# A helical minibinder against a Bosea beta sandwich protein

An arginine on a target loop marked this site, beside a strand of valines and a methionine. The target was a glycosyl hydrolase family 30 beta sandwich domain-containing protein from Bosea, possibly just one domain of it.

Target sequence: MLTGNGYLNLRDGSRTEVAYQFAADYDDHRAGYLLFDTAAFDDSSFCHRLTLDCDDGTCVVVVVMNHSDKHLAVTGRVLAPPVEVA

Starting 93-residue minibinder: SSLLARRIRRLLRSFEEADPALAKLLKKPIIRGAINFIIEQAEEAEESEDPKERRSARKAARIVAIKQYRNYKHVSPALKEFIIELVKLVMNN

In silico complex, binder last:
Amino acid sequence: MLTGNGYLNLRDGSRTEVAYQFAADYDDHRAGYLLFDTAAFDDSSFCHRLTLDCDDGTCVVVVVMNHSDKHLAVTGRVLAPPVEVA
Amino acid sequence: SSLLARRIRRLLRSFEEADPALAKLLKKPIIRGAINFIIEQAEEAEESEDPKERRSARKAARIVAIKQYRNYKHVSPALKEFIIELVKLVMNN
């Protein structure tokens, strides 16, 4: 299980701080929970892929499978970092 | 622009036009978001120049499609039928 903090980038350009708990975390696959006050956001905020910028530098593209007022259940994958060539 | 993405969009339109109650369900943000994710990963799987990213995107699309079946197979017969066809498209491409 991987846990930590990060920022969820929403479709309208806003960002919100979340805690994440990934129960499935093999290879580039991730599945688990994003913990934050989801009731503060319109449901349409969750109708697209979202990106999570983890504090450790990892970027995860996710999709919401279900939610409550306090969490999103998500599935996603770690994105390859952009290639920086000198 | 991907062939798979176009087929998924066509499938979605066909089911929505045939069944208004299903069309309402498929507009719910969580369900539509999962479909949009699958479409976007299908596009990435055809467009990326990195073979690892292509495989990763295709795998993600398949995983999400299968989870839709698991999560929604008991909600309505029409939604179940749509998801079965969606899984078929994603698994065969």

All structures here, and every gain, loss or tie, were computational estimates rather than measurements.

Binder helix 3 laid F37 against that arginine, R49, and target V61, V62 and V63. Helix 4 met target D27, D28, H29 and R77, along with V63, M65 and T75. Each step was built on, and compared with, the best design so far.

## Step 1: I30L, E44R and V64I

Together, I30L, E44R and V64I ranked far worse. Binder I30 had rested on target V64, M65 and H67, binder V64 on target V63 and T75, and E44 had grazed target R77. Arginine might repel R77, but the variant could not be placed reliably, and no substitution could be singled out.

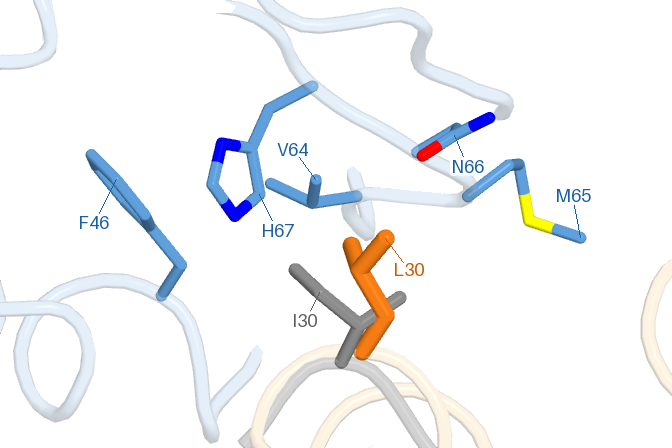
I30L overlaid on the earlier pose, with the old side chain gray, the new one orange, and target residues including V64, M65 and H67 blue. Only one of the repeated predictions is pictured each time, with dashes for its possible hydrogen bonds; a bond that most other predictions lack is treated as absent in the text.

## Step 2: E40R

E40R was expected to reduce affinity sharply. The helix 3 glutamate had formed a salt bridge with target R49. No dependable binding mode emerged, but reversing the charge plausibly turned attraction into repulsion.

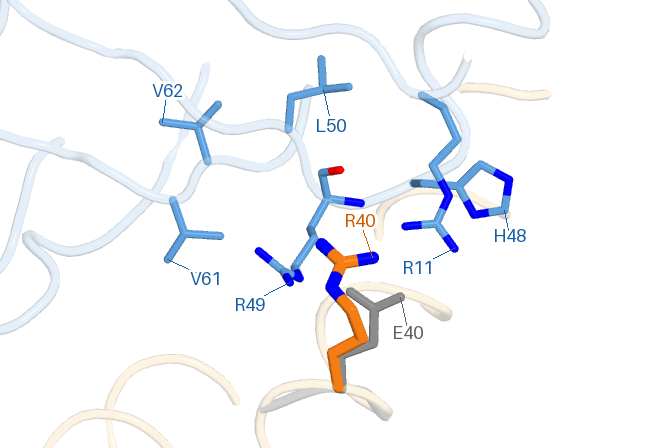
E40R overlaid on the earlier pose, near target H48 and R49.

## Step 3: A60Y

With A60Y, the design ranked much worse. This helix 4 alanine had sat directly against target R77, probably leaving no room for an aromatic ring, although the new complex was too uncertain to show it.

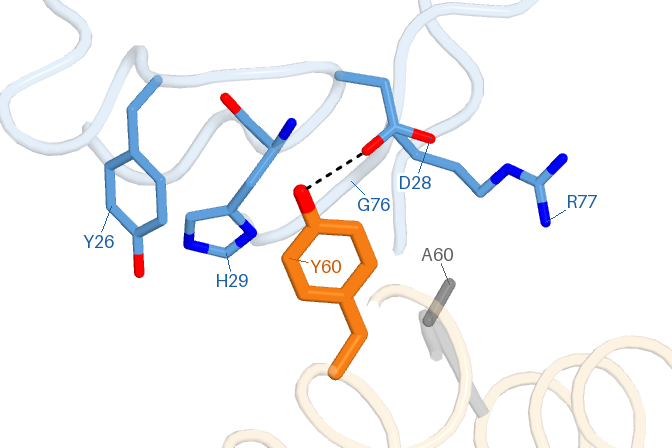
A60Y with target D28, H29 and R77.

## Step 4: E40Y

E40Y brought a large drop in predicted affinity and left the binder's placement unresolved. Tyrosine can stack on arginine but cannot replace the salt bridge to target R49. Lost negative charge could explain both this result and E40R.

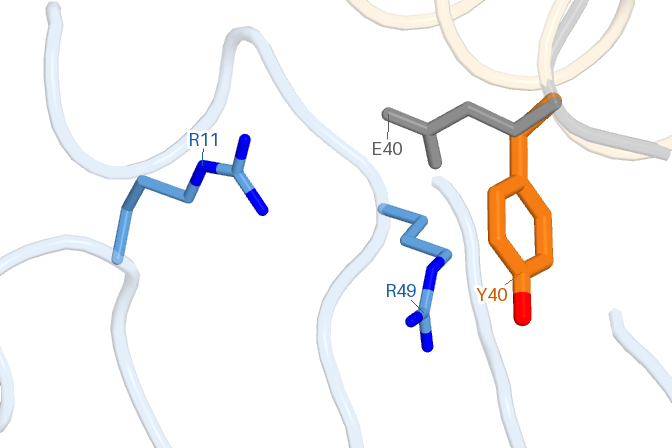
E40Y superposed on the earlier pose, beside target R11 and R49.

## Step 5: R32W

R32W ranked worse. The helix 3 arginine had only brushed target C47, and the tryptophan variant had no trustworthy placement, so the contacts did not explain the loss.

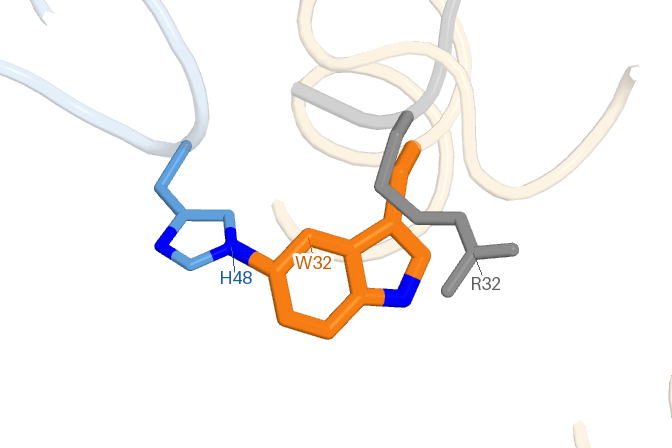
R32W beside target H48.

## Step 6: F37N and I63S

Pairing F37N with I63S was expected to reduce affinity. Binder F37 had covered target R49 and the valine strand, while I63 had leaned on target H29. Smaller polar side chains presumably buried less hydrophobic surface, but the pose was uncertain and their effects inseparable.

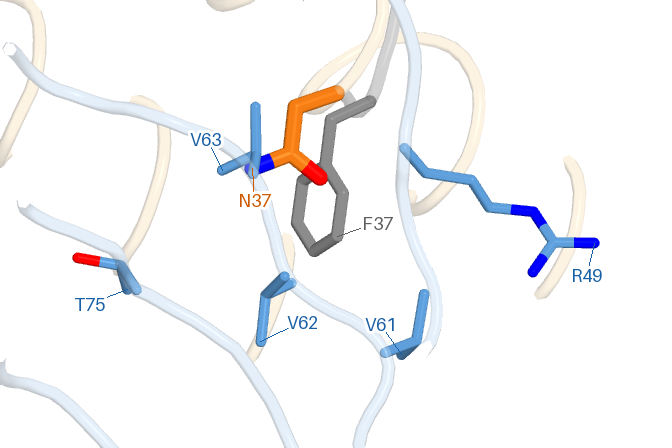
F37N overlaid on the earlier pose, with target R49, V61, V62 and V63.

## Step 7: G33W and S56R

G33W with S56R ranked far worse, leaving the start as the best design so far. Binder G33 had shared a backbone hydrogen bond with target C47, and S56 had hydrogen-bonded to target D28 and R77. Bulk could have disrupted either close approach, though no reliable complex was obtained.

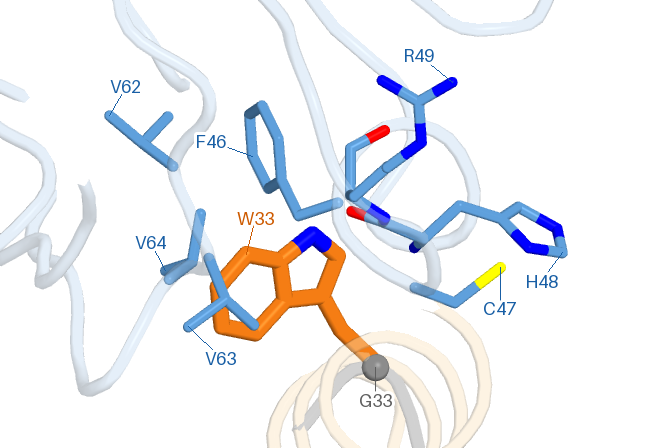
G33W superposed on the earlier pose, among target F46, C47 and V62.

## Step 8: Q41E

Q41E was expected to enhance affinity greatly and was carried forward. The helix 3 glutamine had hydrogen-bonded to target R77, whereas glutamate formed salt bridges with both R49 and R77. Nearly the same shape now carried a charge that apparently suited the space between the arginines. Binder E40 also gained a hydrogen bond to the target R49 backbone, while P29 left target S44.

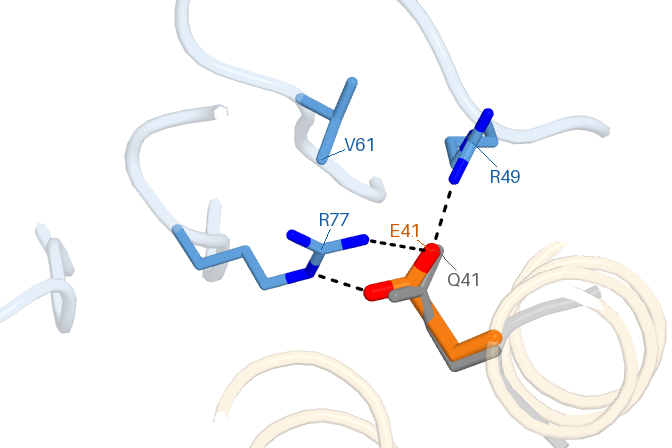
Q41E with target R49, V61 and R77.

## Step 9: A34I, K59R and Q68V

The combination of A34I, K59R and Q68V ranked better and became the best design so far. On helix 3, A34 had scarcely reached target V63, but isoleucine packed against target M65. On helix 4, K59 had by then only grazed target D27, and arginine made a salt bridge there. Position 68 stayed at the fringe of M65.

Binder P29 regained target S44, while I30 and K67 lost M65. The new packing or the charge pairing could have supplied the gain.

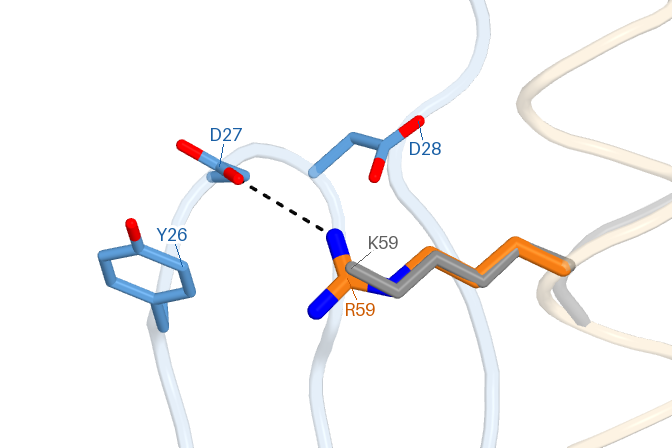
K59R beside target Y26, D27 and D28.

## Step 10: N71L

N71L left predicted affinity essentially unchanged and was not kept. Leucine on helix 4 settled against target M65, which asparagine had only skimmed, and binder V64 reached it too. Extra hydrophobic contact there apparently added little.

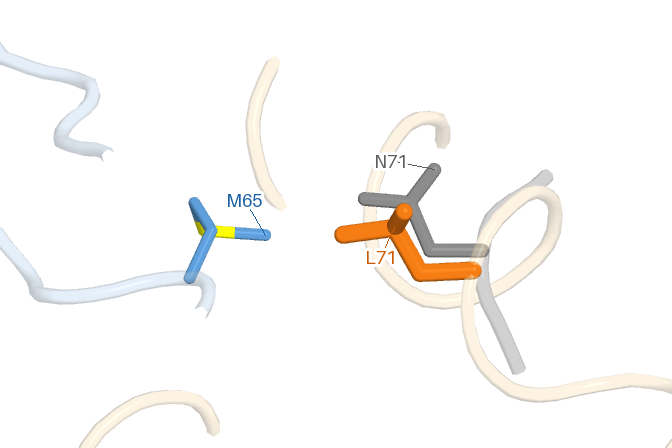
N71L beside target M65.

## Step 11: A57S and V75E

A57S plus V75E ranked about level, and neither was retained. Serine turned a glancing contact with target R77 into a hydrogen bond, perhaps worth little because the arginine already had partners. Binder position 75, also on helix 4, made no lasting target contact with either side chain.

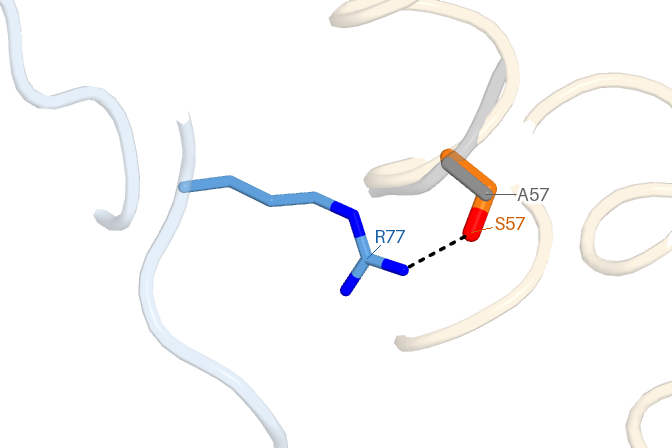
A57S beside target R77.

## Step 12: V64A

V64A made little difference to the ranking and was set aside. The helix 4 valine had packed against target V63 and T75, whereas alanine hardly reached M65 and T75. Binder K67 gained packing on target M65 but lost its hydrogen bond to T75, and P29 left target S44. The valine's bulk seemed dispensable.

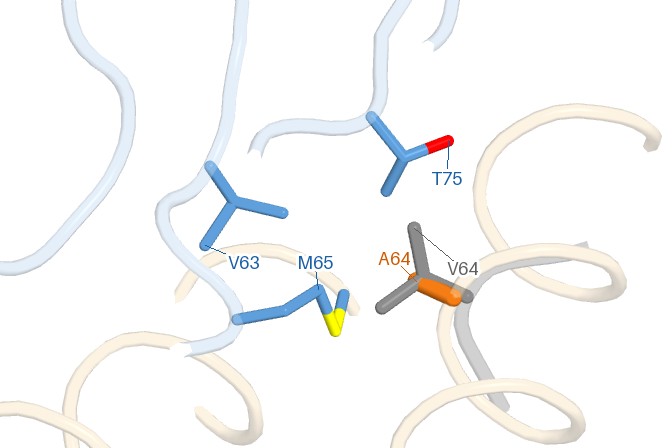
V64A with target V63, M65 and T75.

## Step 13: E40N and E53L

Predicted affinity fell with E40N and E53L. Binder E40 was then only lightly touching target H48 and R49, and asparagine just grazed R49. On helix 4, E53 had formed a salt bridge with target R77, and had packed against target A80 and hydrogen-bonded to its backbone; leucine kept none of this. Either lost carboxylate could have mattered near the arginines.

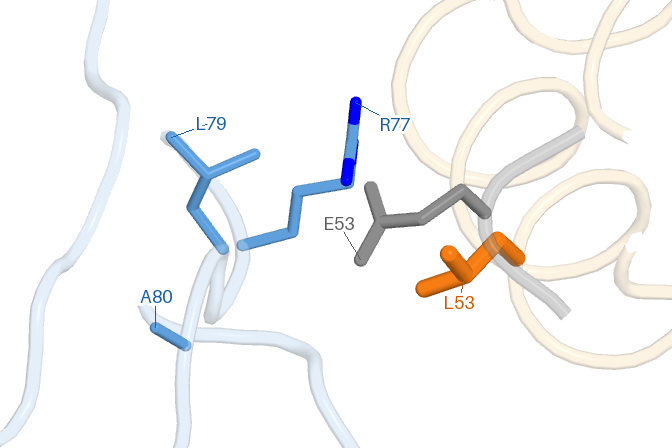
E53L with target R77, L79 and A80.

## Step 14: E44I and V64A

E44I with V64A ranked better, and both were carried forward. On helix 3, E44 had skimmed target R77, and isoleucine lightly touched R49 as well. Alanine again gave up the valine's packing. Binder E40 gained packing on target H48, K67 on target M65, and N71 a hydrogen bond to target N66. Meanwhile F37 lost target V62, and E53 its polar links to target R77 and A80.

Since V64A alone had been neutral, E44I probably supplied the benefit, at least alongside alanine. Its own faint contacts did not explain why.

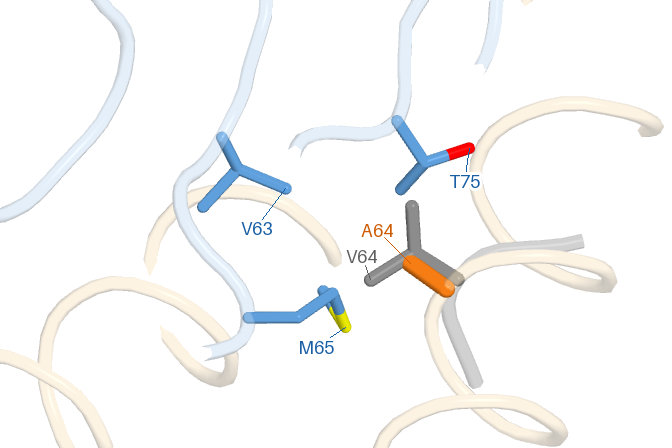
V64A, made alongside E44I, with target V63, M65 and T75.

## Step 15: I30N and E53G

I30N and E53G together were expected to reduce affinity. Binder I30 had nestled among target F46, V64 and H67, whereas asparagine merely brushed C47. Glycine removed only a marginal contact with target R77. Binder N36 and E40 lost their hold on target H48, though P29 gained target C47 and R59 target Y26. Lost hydrophobic packing was a likely cause, but glycine could also have loosened helix 4.

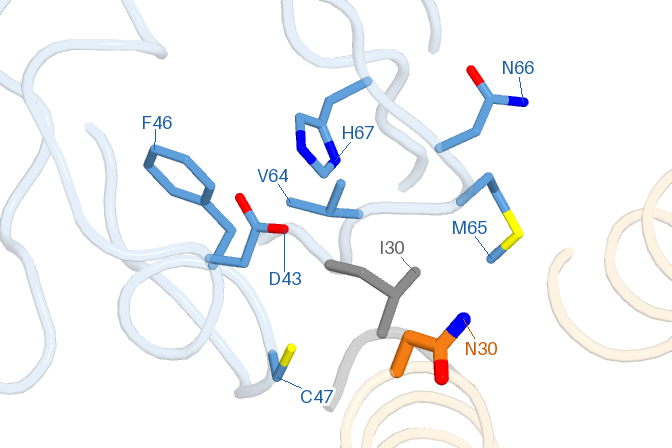
I30N among target F46, C47, V64 and H67.

## Step 16: I34L, E40Q and Y72L

The variant with I34L, E40Q and Y72L ranked far worse. Binder L34 kept target M65 and added V63. Q40 lay against target R49 without glutamate's salt bridge or its hydrogen bond to H48, and L72 lost tyrosine's hydrogen bond to the target M65 backbone. Links from R59 to target D28 and N71 to target N66 also disappeared. The polar losses offered a plausible explanation, without isolating any substitution.

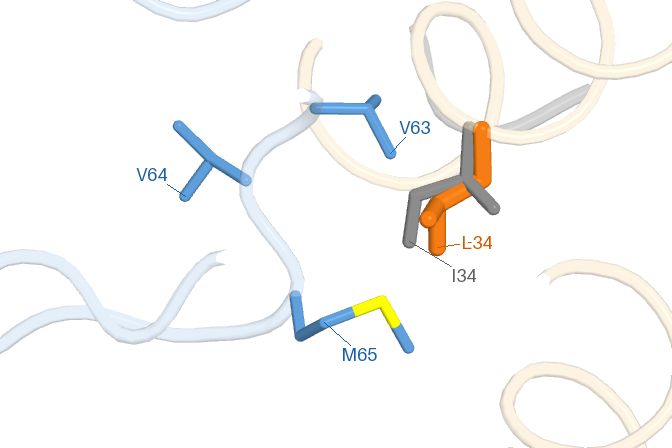
I34L with target V63, V64 and M65.

## Step 17: E53L, A60S and I63N

E53L, A60S and I63N were jointly neutral for predicted affinity and were not adopted. Binder position 53 still only grazed target R77, and serine packed against it as alanine had. N63 kept contact with target H29 and added a hydrogen bond.

On helix 3, P29 and I34 gained target C47 and V64 respectively, while I30 lost target F46 and H67, and N36 target H48. These gains and losses may have cancelled.

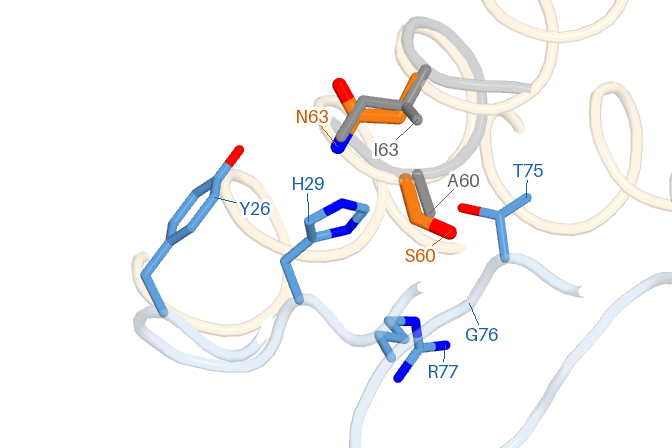
I63N and A60S with target H29, T75 and R77.

## Step 18: I44Q

I44Q ranked worse. Isoleucine had lightly touched target R49 and R77, and glutamine brushed only R77. Binder E40 lost its salt bridge to R49, although F37 recovered target V62 and E53 its bridge to R77. With isoleucine apparently preferred to both glutamate and glutamine, a nonpolar neighbor may have helped organize the charged groups.

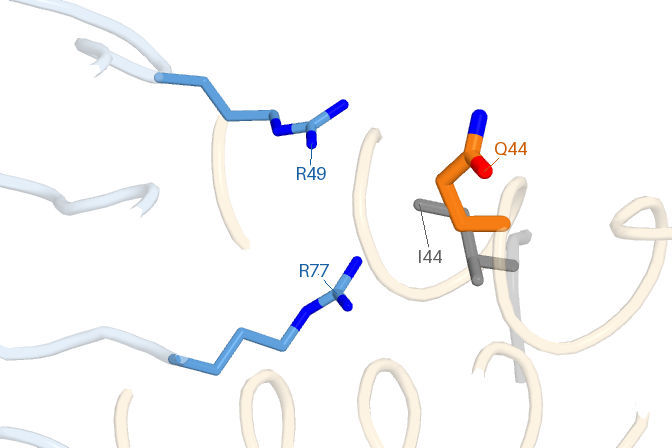
I44Q beside target R49 and R77.

## The best design and what the target wanted

The step 14 design was best overall and ranked far better than the start, carrying A34I, Q41E, E44I, K59R, V64A and Q68V. Its interface was modelled with confidence.

Final sequence: SSLLARRIRRLLRSFEEADPALAKLLKKPIIRGIINFIIEEAEIAEESEDPKERRSARRAARIAAIKVYRNYKHVSPALKEFIIELVKLVMNN

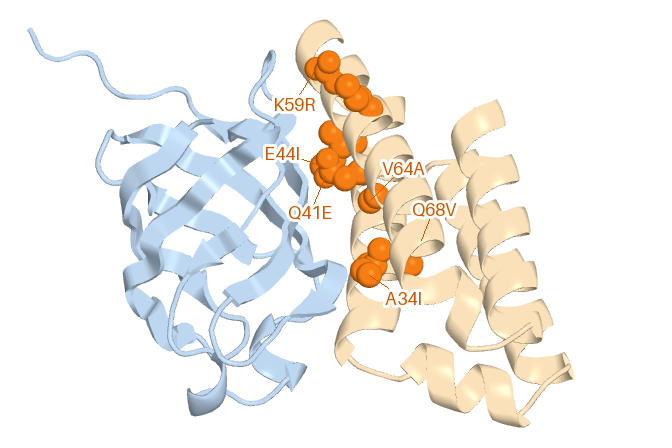
The final complex, with the target pale blue, the binder pale orange and side chains differing from the start as orange spheres.

The predictions most clearly favored binder carboxylates facing the target's arginines: E41 between R49 and R77, and E40 against R49 and H48. Beside them, the best model placed hydrophobic side chains, with F37 on target R49 and V63, I30 on target F46, V64 and H67, and I34 on target M65, although these were only varied in combination. Nonpolar I44 was favored at the edge.

On helix 4, the favored arrangement paired positive R59 with target D27 and D28, kept position 60 small against target R77, and packed I63 on target H29 and K67 on target M65 and T75. Polar S56, N71 and Y72 hydrogen-bonded to target D28, N66 and the M65 backbone respectively, and binder position 64 needed no more than alanine.

The predictions disfavored replacing E40, aromatic bulk at binder positions 32 and 60, and combinations that enlarged G33 and S56 or made I30 or F37 polar.